User: The target is pyrrolidone-carboxylate peptidase from a Rhodobiaceae bacterium (possibly one domain of it): MAARPRLLVTGFGAFPGAPENPTESLVNDSRMAKVARLKGVDLVAEVLPVEYALLDVWTQALDALRPHAILHFGLAASAGTIRVETKAHNNAAPYRADAGGMLPARRLHPHGRAVLRANVPVDGLMQAIRATGLFVRRSHDAGDYLCNAILYSSLAWCATRPGAMAGFIHVPRQSAEDLRPAFEASIGALLTRLASPRTAPSPG
The starting binder is a nanobody, and residues are numbered sequentially along each chain: QVQLVESGGALVQPGGSLRLSCAASGFTLPIISVRWYRQAPGKEREWVAGMNFIIGSKSYEDSVKGRFTISRDDARNTVYLQMNSLKPEDTAVYYCNVLSDDDYWGQGTQVTVSS

In silico complex, binder last:
Amino acid sequence: MAARPRLLVTGFGAFPGAPENPTESLVNDSRMAKVARLKGVDLVAEVLPVEYALLDVWTQALDALRPHAILHFGLAASAGTIRVETKAHNNAAPYRADAGGMLPARRLHPHGRAVLRANVPVDGLMQAIRATGLFVRRSHDAGDYLCNAILYSSLAWCATRPGAMAGFIHVPRQSAEDLRPAFEASIGALLTRLASPRTAPSPG
Amino acid sequence: QVQLVESGGALVQPGGSLRLSCAASGFTLPIISVRWYRQAPGKEREWVAGMNFIIGSKSYEDSVKGRFTISRDDARNTVYLQMNSLKPEDTAVYYCNVLSDDDYWGQGTQVTVSS
Repeated sequence: MAARPRLLVTGFGAFPGAPENPTESLVNDSRMAKVARLKGVDLVAEVLPVEYALLDVWTQALDALRPHAILHFGLAASAGTIRVETKAHNNAAPYRADAGGMLPARRLHPHGRAVLRANVPVDGLMQAIRATGLFVRRSHDAGDYLCNAILYSSLAWCATRPGAMAGFIHVPRQSAEDLRPAFEASIGALLTRLASPRTAPSPG
Repeated sequence: QVQLVESGGALVQPGGSLRLSCAASGFTLPIISVRWYRQAPGKEREWVAGMNFIIGSKSYEDSVKGRFTISRDDARNTVYLQMNSLKPEDTAVYYCNVLSDDDYWGQGTQVTVSS
């Protein structure tokens, strides 16, 4: 019995300055699990706490989940458009407390690279979101808070797992229902990518 | 052999409370998360609440936030859904889902909220 590829989709809960996070509602009611199963993909959806303590257990969570792709969603409260992130930085703002009041170290990984690049199909995600009529752009700065931190950690995990990919989509402050077409379209694009019987490169 | 047994479903008046149980046994690989789903007559099954065992996070569907609480008893390998302030629209069959190496489903337990 062949194991299904797994897509992990995450959103975030509330944090200081954002008592309502649309990514929480979207992830809790993703409406994509049946579509994923029909394409032979196992969709796992989780809402993450906005807490740096998450990073202490994130590698263990990913080792247990064994996702083939990870797509994070997070709120960028001051953004005007949906943003597909192209990279994460090995840093966090040491003066900015998480939702639990804890402060991070400035470097997320003391010996890690300064920058890790998203390895999801960014152009495909951009195209899928644009097709819904919503505005989207690339972003090269995921910030210096939990969104950047989790993307960096997921990419670092992917570097030790051939074929695994991770990316991050920031959403602006809009209702979950206004954002839903982009949320579902981006998941659908990754489902199609994972469902292809020729996703592994041929030897030679 | 993996087994999931839900219990605790009953007929209750609006404003009442119930506690559902999901007893898990036979798992040889780590349980990653436990989720509760419900299915009302003529509707698709919908997610209600979830608990990730590794992260320690809990999450709830918007309509049940503040009324439902997911918890676990590690000693009995059991997950609970405490349901307070029940409404007629909470009437459904409630299913436990366990994510480990695969998804595992229980048989369901009927909750009926009626005056």
Every structure and every verdict on binding here is computed; none of it was measured in a laboratory.
I'm planning to introduce Ile55Val + Ser57Glu. What happens to binding?

Model: Binding is predicted to decrease, by a large margin. Both residues sit in CDR2. In the starting model Ile55 lies against the target's Pro49, Leu54 and Trp58, while Ser57 only grazes Val47 and Pro49. The variant gives no reliable placement, so its new contacts can't be read. Glu57 may be the problem, since it puts a charge beside nonpolar residues. The start remains the current lead.

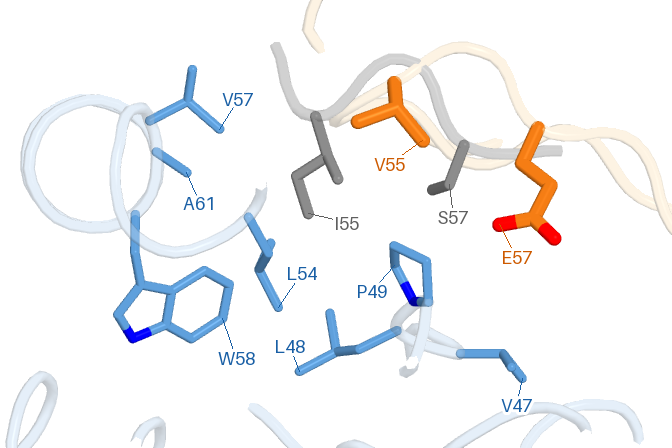
Close-up of Ile55Val + Ser57Glu, with old side chains gray, new ones orange, and target residues, including Pro49, Leu54 and Trp58, blue. Dashes in these pictures mark polar contacts in a single prediction; the text goes by what most predictions agree on, which may be fewer bonds.

User: How would Ser57Leu + Asp101Glu change the interaction with the target?

Model: It would weaken it greatly, according to the predictions. Ser57 has its slight touch on the target's Val47 and Pro49, and Asp101, in CDR3, has an equally slight one on Arg6. Again the model finds no dependable pose. The contacts don't explain this: leucine should tolerate nonpolar neighbors, and Asp101Glu keeps the negative charge. The lead is unchanged.

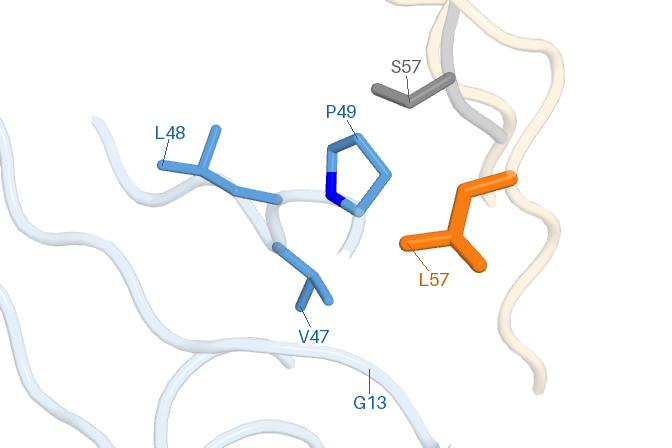
Close-up of Ser57Leu near the target's Gly13, Val47, Leu48 and Pro49.

User: Would you expect Asn52Phe + Ile55Val to loosen this binder's hold on the target?

Model: No, the hold is predicted to tighten. In CDR2, Asn52 hydrogen-bonds to the target's Glu46; Phe52 gives that up but packs against Glu46, Leu48, Trp58 and Leu65. Val55 keeps Ile55's contacts with Pro49, Leu54 and Trp58. Elsewhere, the binder's Ser33, Ser57 and Ser59 gain hydrogen bonds to Glu46, the backbone of Val47, and Asn28. Small losses occur at Ile32 and Ile54. The likely gain is a broad aromatic ring covering nonpolar surface, though the pair was only modelled together. Both mutations carry forward in the new current lead.

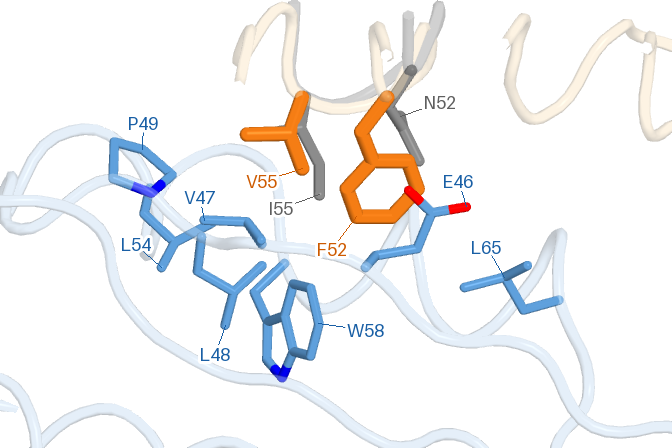
Close-up of Asn52Phe + Ile55Val beside the target's Glu46, Leu48, Pro49, Leu54, Trp58 and Leu65.

User: Pick the right word for the Ser33Tyr + Leu99Tyr variant's binding: stronger or weaker?

Model: Weaker, and the predicted drop is large. Ser33, in CDR1, hydrogen-bonds to the target's Glu46, and Leu99, in CDR3, packs on Val44. With both changed, no trustworthy pose emerges. Tyrosine is bulkier than either original residue, so crowding is a plausible cause, but the model can't say at which position. The lead stays.

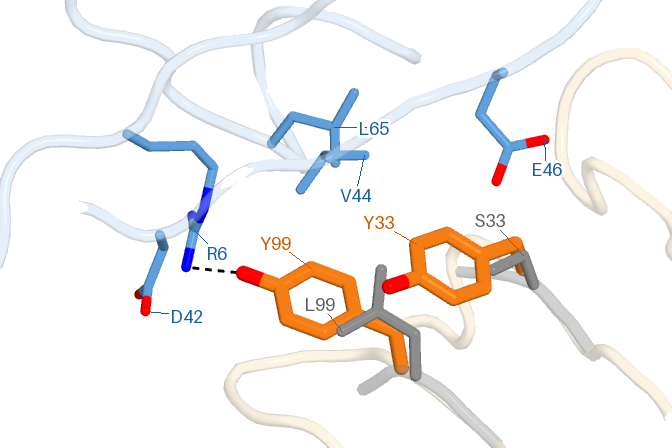
Close-up of Ser33Tyr + Leu99Tyr near the target's Arg6, Asp42, Val44, Glu46 and Leu65.

User: Could you say whether after Ser59Met + Asp102Leu the binder attaches to the target better than before?

Model: No, it is predicted to attach less well. In CDR2, Ser59 hydrogen-bonds to the target's Asn28 and packs on Val47; Met59 keeps only the packing. In CDR3, Asp102's faint touch on Arg4 becomes Leu102's faint touch on Arg6. The pose shifts too: Val55 loses Pro49 and Leu54, and Phe52 swaps Leu65 for Leu54, while Ile32 and Ile54 pick up Ala61 and Val57. Methionine's inability to replace serine's hydrogen bond probably contributes. The lead stays.

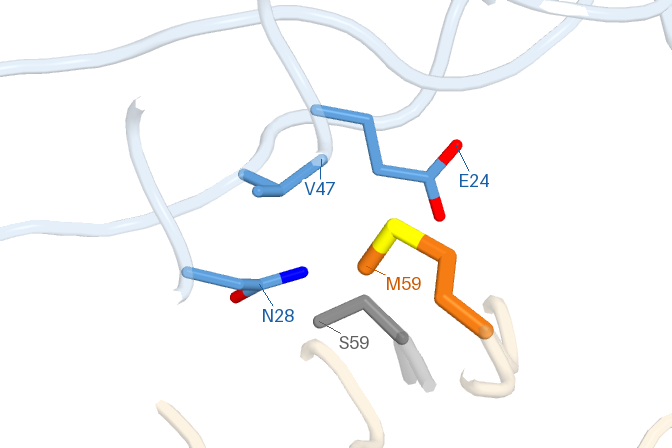
Close-up of Ser59Met near the target's Glu24, Asn28 and Val47.

User: I'm planning to introduce Leu29Ser + Ile31Pro. What happens to binding?

Model: Binding is predicted to increase. Neither CDR1 position has a steady target contact before or after, so any benefit would be indirect. Elsewhere, Arg35 gains a hydrogen bond to the target's Asn28 and Ile54 gains packing on Leu65. Against that, Phe52 loses Trp58, and Asp62 comes near Glu20, a like charge. These changes don't clearly account for the improvement. Both mutations join Asn52Phe and Ile55Val in the current lead.

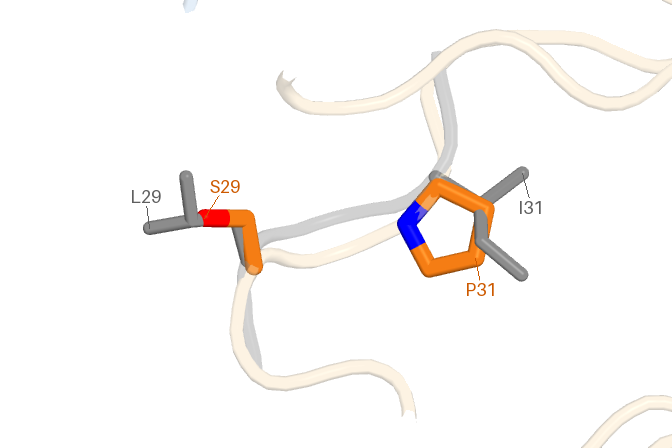
Close-up of Leu29Ser + Ile31Pro, with the old binder laid onto the new pose and no target residue near enough to draw.

User: How would Pro30Arg + Phe52Asn change the interaction with the target?

Model: It would weaken it, with a large predicted loss. Pro30, in CDR1, has no steady contact, and neither does Arg30. Phe52 packs on the target's Glu46, Leu48 and Leu65; Asn52 hydrogen-bonds to Glu46 and touches Pro49 instead. As the pose shifts, Arg35 loses its hydrogen bond to Asn28, and Ile54 loses Ala61 and Leu65. New contacts from Ile32, and a salt bridge from the binder's Glu44 to Lys34, don't compensate. Asparagine is probably too small and polar to replace the ring. The lead stays.

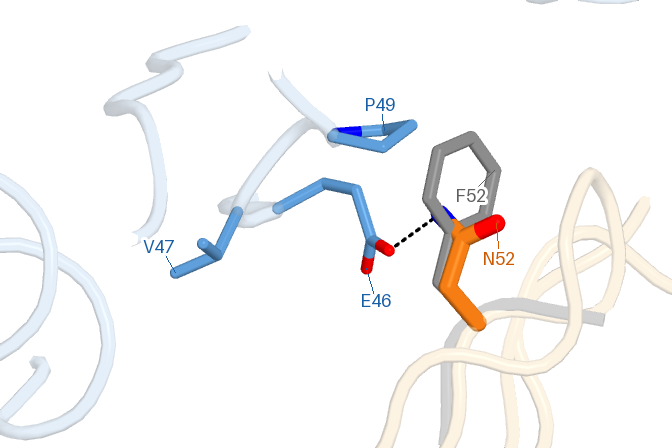
Close-up of Phe52Asn near the target's Glu46, Val47 and Pro49, with the old binder laid onto the new pose.

User: Would you expect Arg35Phe + Asp103Tyr to loosen this binder's hold on the target?

Model: Yes, it is predicted to loosen. Arg35, in CDR1, forms a salt bridge with the target's Glu46 and hydrogen bonds to Asn28 and the backbone of Ala45. Phe35 merely brushes Glu46. In CDR3, Asp103 gives up a salt bridge with Arg37; Tyr103 instead packs on Val44 and hydrogen-bonds to Ala45's backbone. The pose shifts, and Ile54 loses Ala61 and Leu65. Removing two charged partners likely costs more than the tyrosine returns. The lead stays.

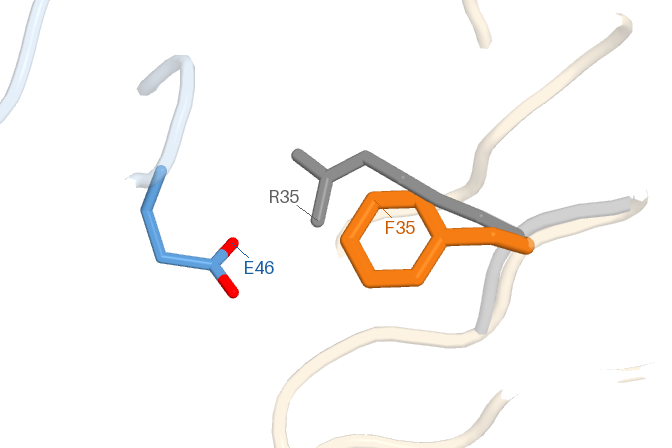
Close-up of Arg35Phe near the target's Glu46, with the old binder laid onto the new pose.

User: Pick the right word for the Arg35Asn + Ser57Trp variant's binding: stronger or weaker?

Model: Weaker, by a wide predicted margin. Asn35 keeps just a light touch on the target's Glu46. Trp57 packs on Gly13, Val47 and Pro49, but Ser57's hydrogen bond to Val47's backbone disappears. The pose moves, costing Ile54 its contacts with Ala61 and Leu65, and Val55 its contact with Leu54. Asparagine has no charge with which to answer Glu46, a likely part of the loss. The lead stays.

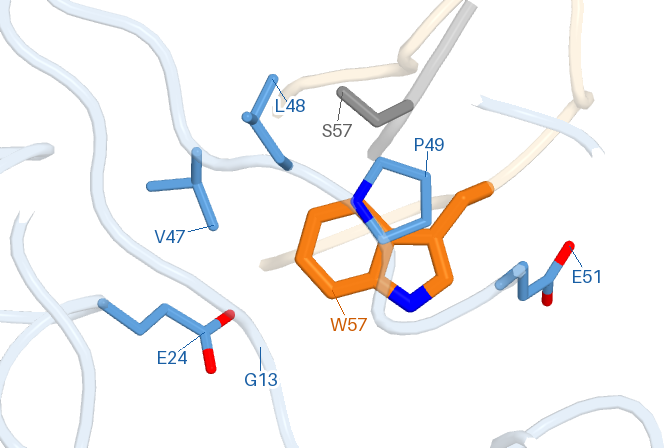
Close-up of Ser57Trp near the target's Gly13, Glu24, Val47, Leu48, Pro49 and Glu51.

User: Could you say whether after Ile32Tyr + Phe52Asn the binder attaches to the target better than before?

Model: No, it is predicted to attach far less well. In the lead, Ile32 of CDR1 packs on the target's Val44 and Leu65, and Phe52 covers Glu46, Leu48 and Leu65. No convincing pose remains once both change. Each mutation swaps a nonpolar side chain for a more polar one at a largely nonpolar patch, which may be why. The lead stays.

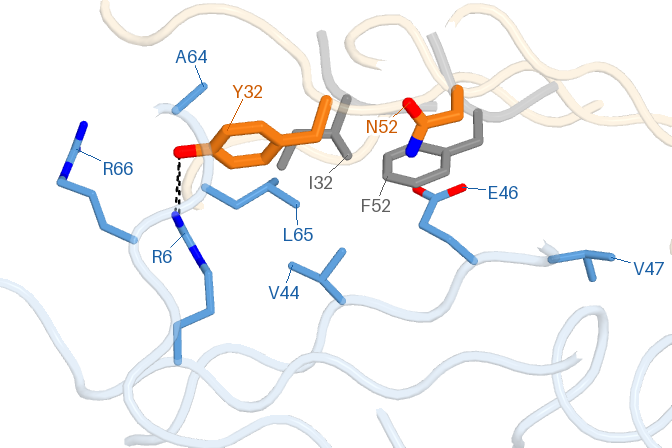
Close-up of Ile32Tyr + Phe52Asn near the target's Val44, Glu46, Ala64 and Leu65.

User: I'm planning to introduce Arg35Ile + Asp103Tyr. What happens to binding?

Model: Binding is predicted to decrease. Ile35 has no steady contact, so Arg35's links to the target's Asn28, Ala45 and Glu46 all go. Tyr103 hydrogen-bonds to Leu43's backbone but loses the salt bridge with Arg37. In the shifted pose Ile54 trades Leu65 for Gln60, and Ser59 leaves Glu24. Isoleucine can't form a salt bridge or a side-chain hydrogen bond, which fits the loss. The lead stays.

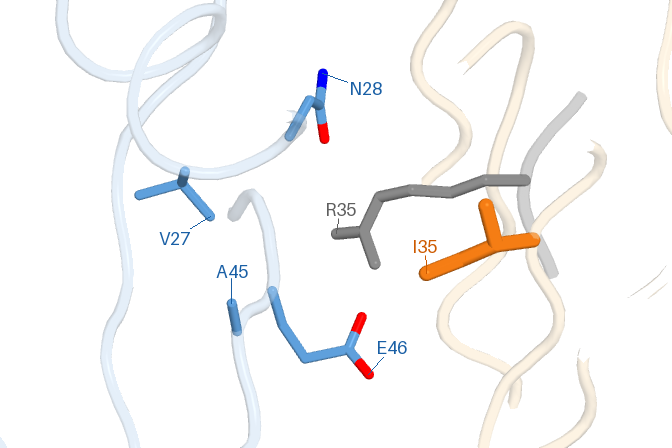
Close-up of Arg35Ile near the target's Val27, Asn28, Ala45 and Glu46.

User: How would Phe52Leu + Leu99Trp change the interaction with the target?

Model: It would weaken it severely, by prediction. Phe52 packs on the target's Glu46, Leu48 and Leu65, and Leu99 on Val44; the variant has no pose worth reading. Leu52 stays nonpolar but is smaller and lacks the ring, while Trp99 is much bulkier. Either size change could be responsible. The lead stays.

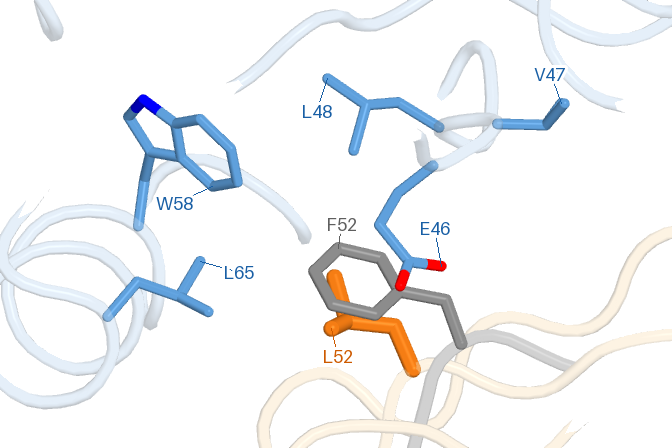
Close-up of Phe52Leu near the target's Glu46, Val47, Leu48, Trp58 and Leu65.

User: Would you expect Arg35Ser + Ser59Phe to loosen this binder's hold on the target?

Model: Yes, it is predicted to loosen drastically, with no dependable pose. Arg35 supplies the salt bridge to the target's Glu46, and Ser59 hydrogen-bonds to Asn28 while packing on Glu24 and Val47. Serine carries no charge and phenylalanine's side chain can't hydrogen-bond in serine's place, so both probably hurt. Their shares can't be separated. The lead stays.

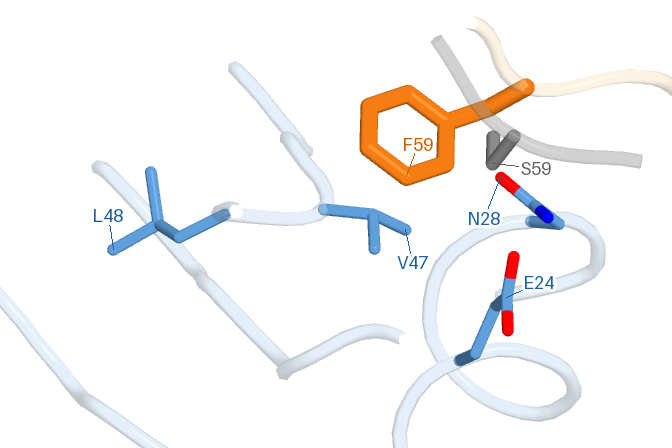
Close-up of Ser59Phe near the target's Glu24, Asn28, Val47 and Leu48.

User: Pick the right word for the Ser57Leu + Asp102Asn variant's binding: stronger or weaker?

Model: Weaker, again with a large predicted drop and no reliable pose. In the lead, Ser57 hydrogen-bonds to the backbone of the target's Val47 and packs on Pro49, while Asp102 forms a salt bridge with Arg37. Leucine can't make that hydrogen bond, and neutral asparagine can't make that salt bridge, so either may contribute. The lead stays.

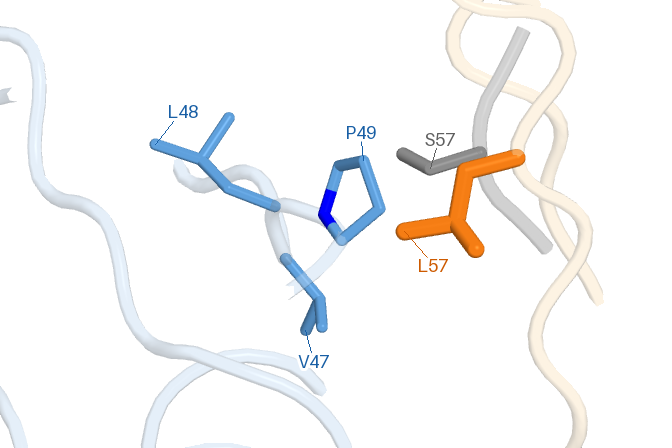
Close-up of Ser57Leu near the target's Val47, Leu48 and Pro49.

User: Could you say whether after Ser57Lys + Asp102Glu the binder attaches to the target better than before?

Model: No, it is predicted to attach less well. Lys57 still packs on the target's Val47 and Pro49 but loses the hydrogen bond to Val47's backbone. Glu102 pairs with Arg4 rather than Arg37. The pose shifts, leaving Asp103 near Asp42, a like charge, and costing Arg35 its hydrogen bond to Asn28. Phe52 regains Trp58, which isn't enough. Keeping the acid's charge evidently doesn't guarantee keeping its partner. The lead stays.

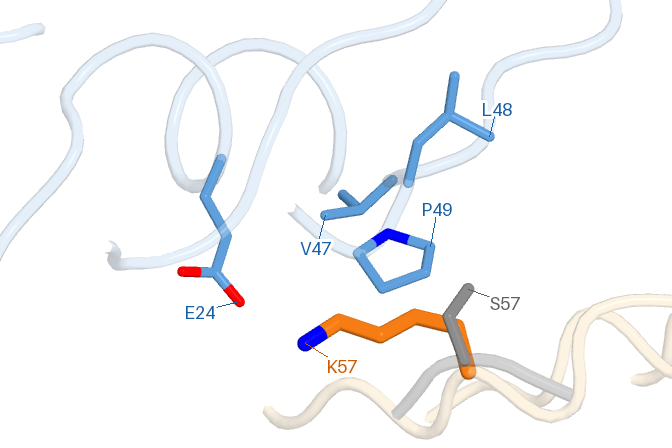
Close-up of Ser57Lys near the target's Glu24, Val47, Leu48 and Pro49.

User: I'm planning to introduce Arg35Asn + Phe52Met. What happens to binding?

Model: Binding is predicted to decrease sharply. Asn35 has no steady contact, and Met52 keeps the target's Glu46 but loses Leu48 and Leu65. With the pose shifted, Ser59 loses Glu24 and Asn28, and Ile54 exchanges Leu65 for Gln60. A new salt bridge from the binder's Glu44 to Lys34 doesn't offset this. Losing arginine's charge and phenylalanine's ring together plausibly explains the drop. The lead stays.

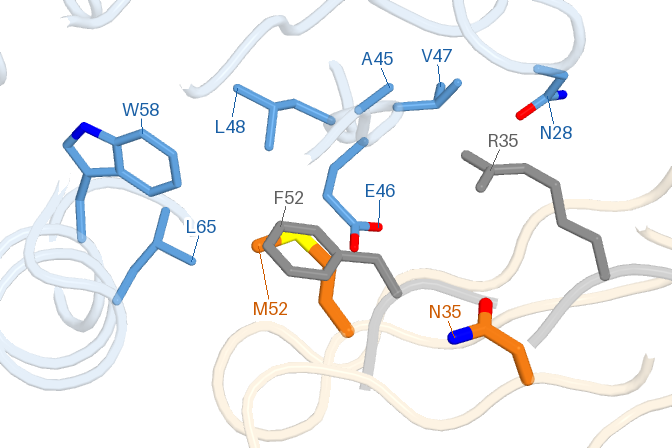
Close-up of Arg35Asn + Phe52Met near the target's Asn28, Ala45, Glu46, Leu48, Trp58 and Leu65.

User: Which design is the overall best, then?

Model: The current lead, which is the start plus Leu29Ser, Ile31Pro, Asn52Phe and Ile55Val. It is predicted to bind far better than the start, though its modelled interface earns only moderate confidence: QVQLVESGGALVQPGGSLRLSCAASGFTSPPISVRWYRQAPGKEREWVAGMFFIVGSKSYEDSVKGRFTISRDDARNTVYLQMNSLKPEDTAVYYCNVLSDDDYWGQGTQVTVSS

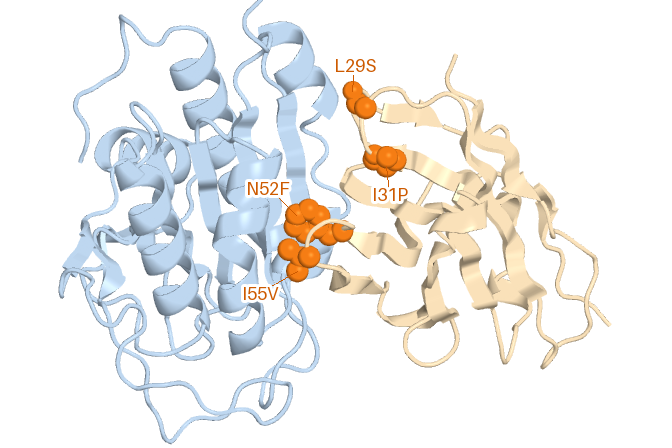
The whole final complex, with the target pale blue, the binder pale orange, and the side chains that differ from the start as orange spheres.

User: What does this target want from a binder?

Model: The predictions favor a nonpolar core ringed by matched polar and charged contacts. Nearly every lesson comes from paired mutations, so each is a tendency, not a proof.

At 52, they favor phenylalanine over the target's Glu46, Leu48 and Leu65; asparagine, leucine and methionine all appear in weaker variants. Position 55 suits a branched nonpolar side chain against Pro49, Leu54 and Trp58. Ile54 packs on Ala61 and Leu65, but was never varied. Ile32 and Leu99 also meet nonpolar residues, and their bulkier aromatic replacements accompany large losses.

At 35, they favor arginine, which answers Glu46's charge and reaches Asn28 and Ala45. Phenylalanine, asparagine, isoleucine and serine all come with losses. Acids at 102 and 103 suit Arg37; avoid trading them away, or assuming a longer acid will keep the same partner.

Small serines look best at 33, 57 and 59, where they hydrogen-bond to Glu46, Val47's backbone and Asn28. At 57, acidic, basic, nonpolar and aromatic replacements all sit in weaker variants. Leu29Ser + Ile31Pro is worth keeping as a pair, even though its contacts don't show why it helps.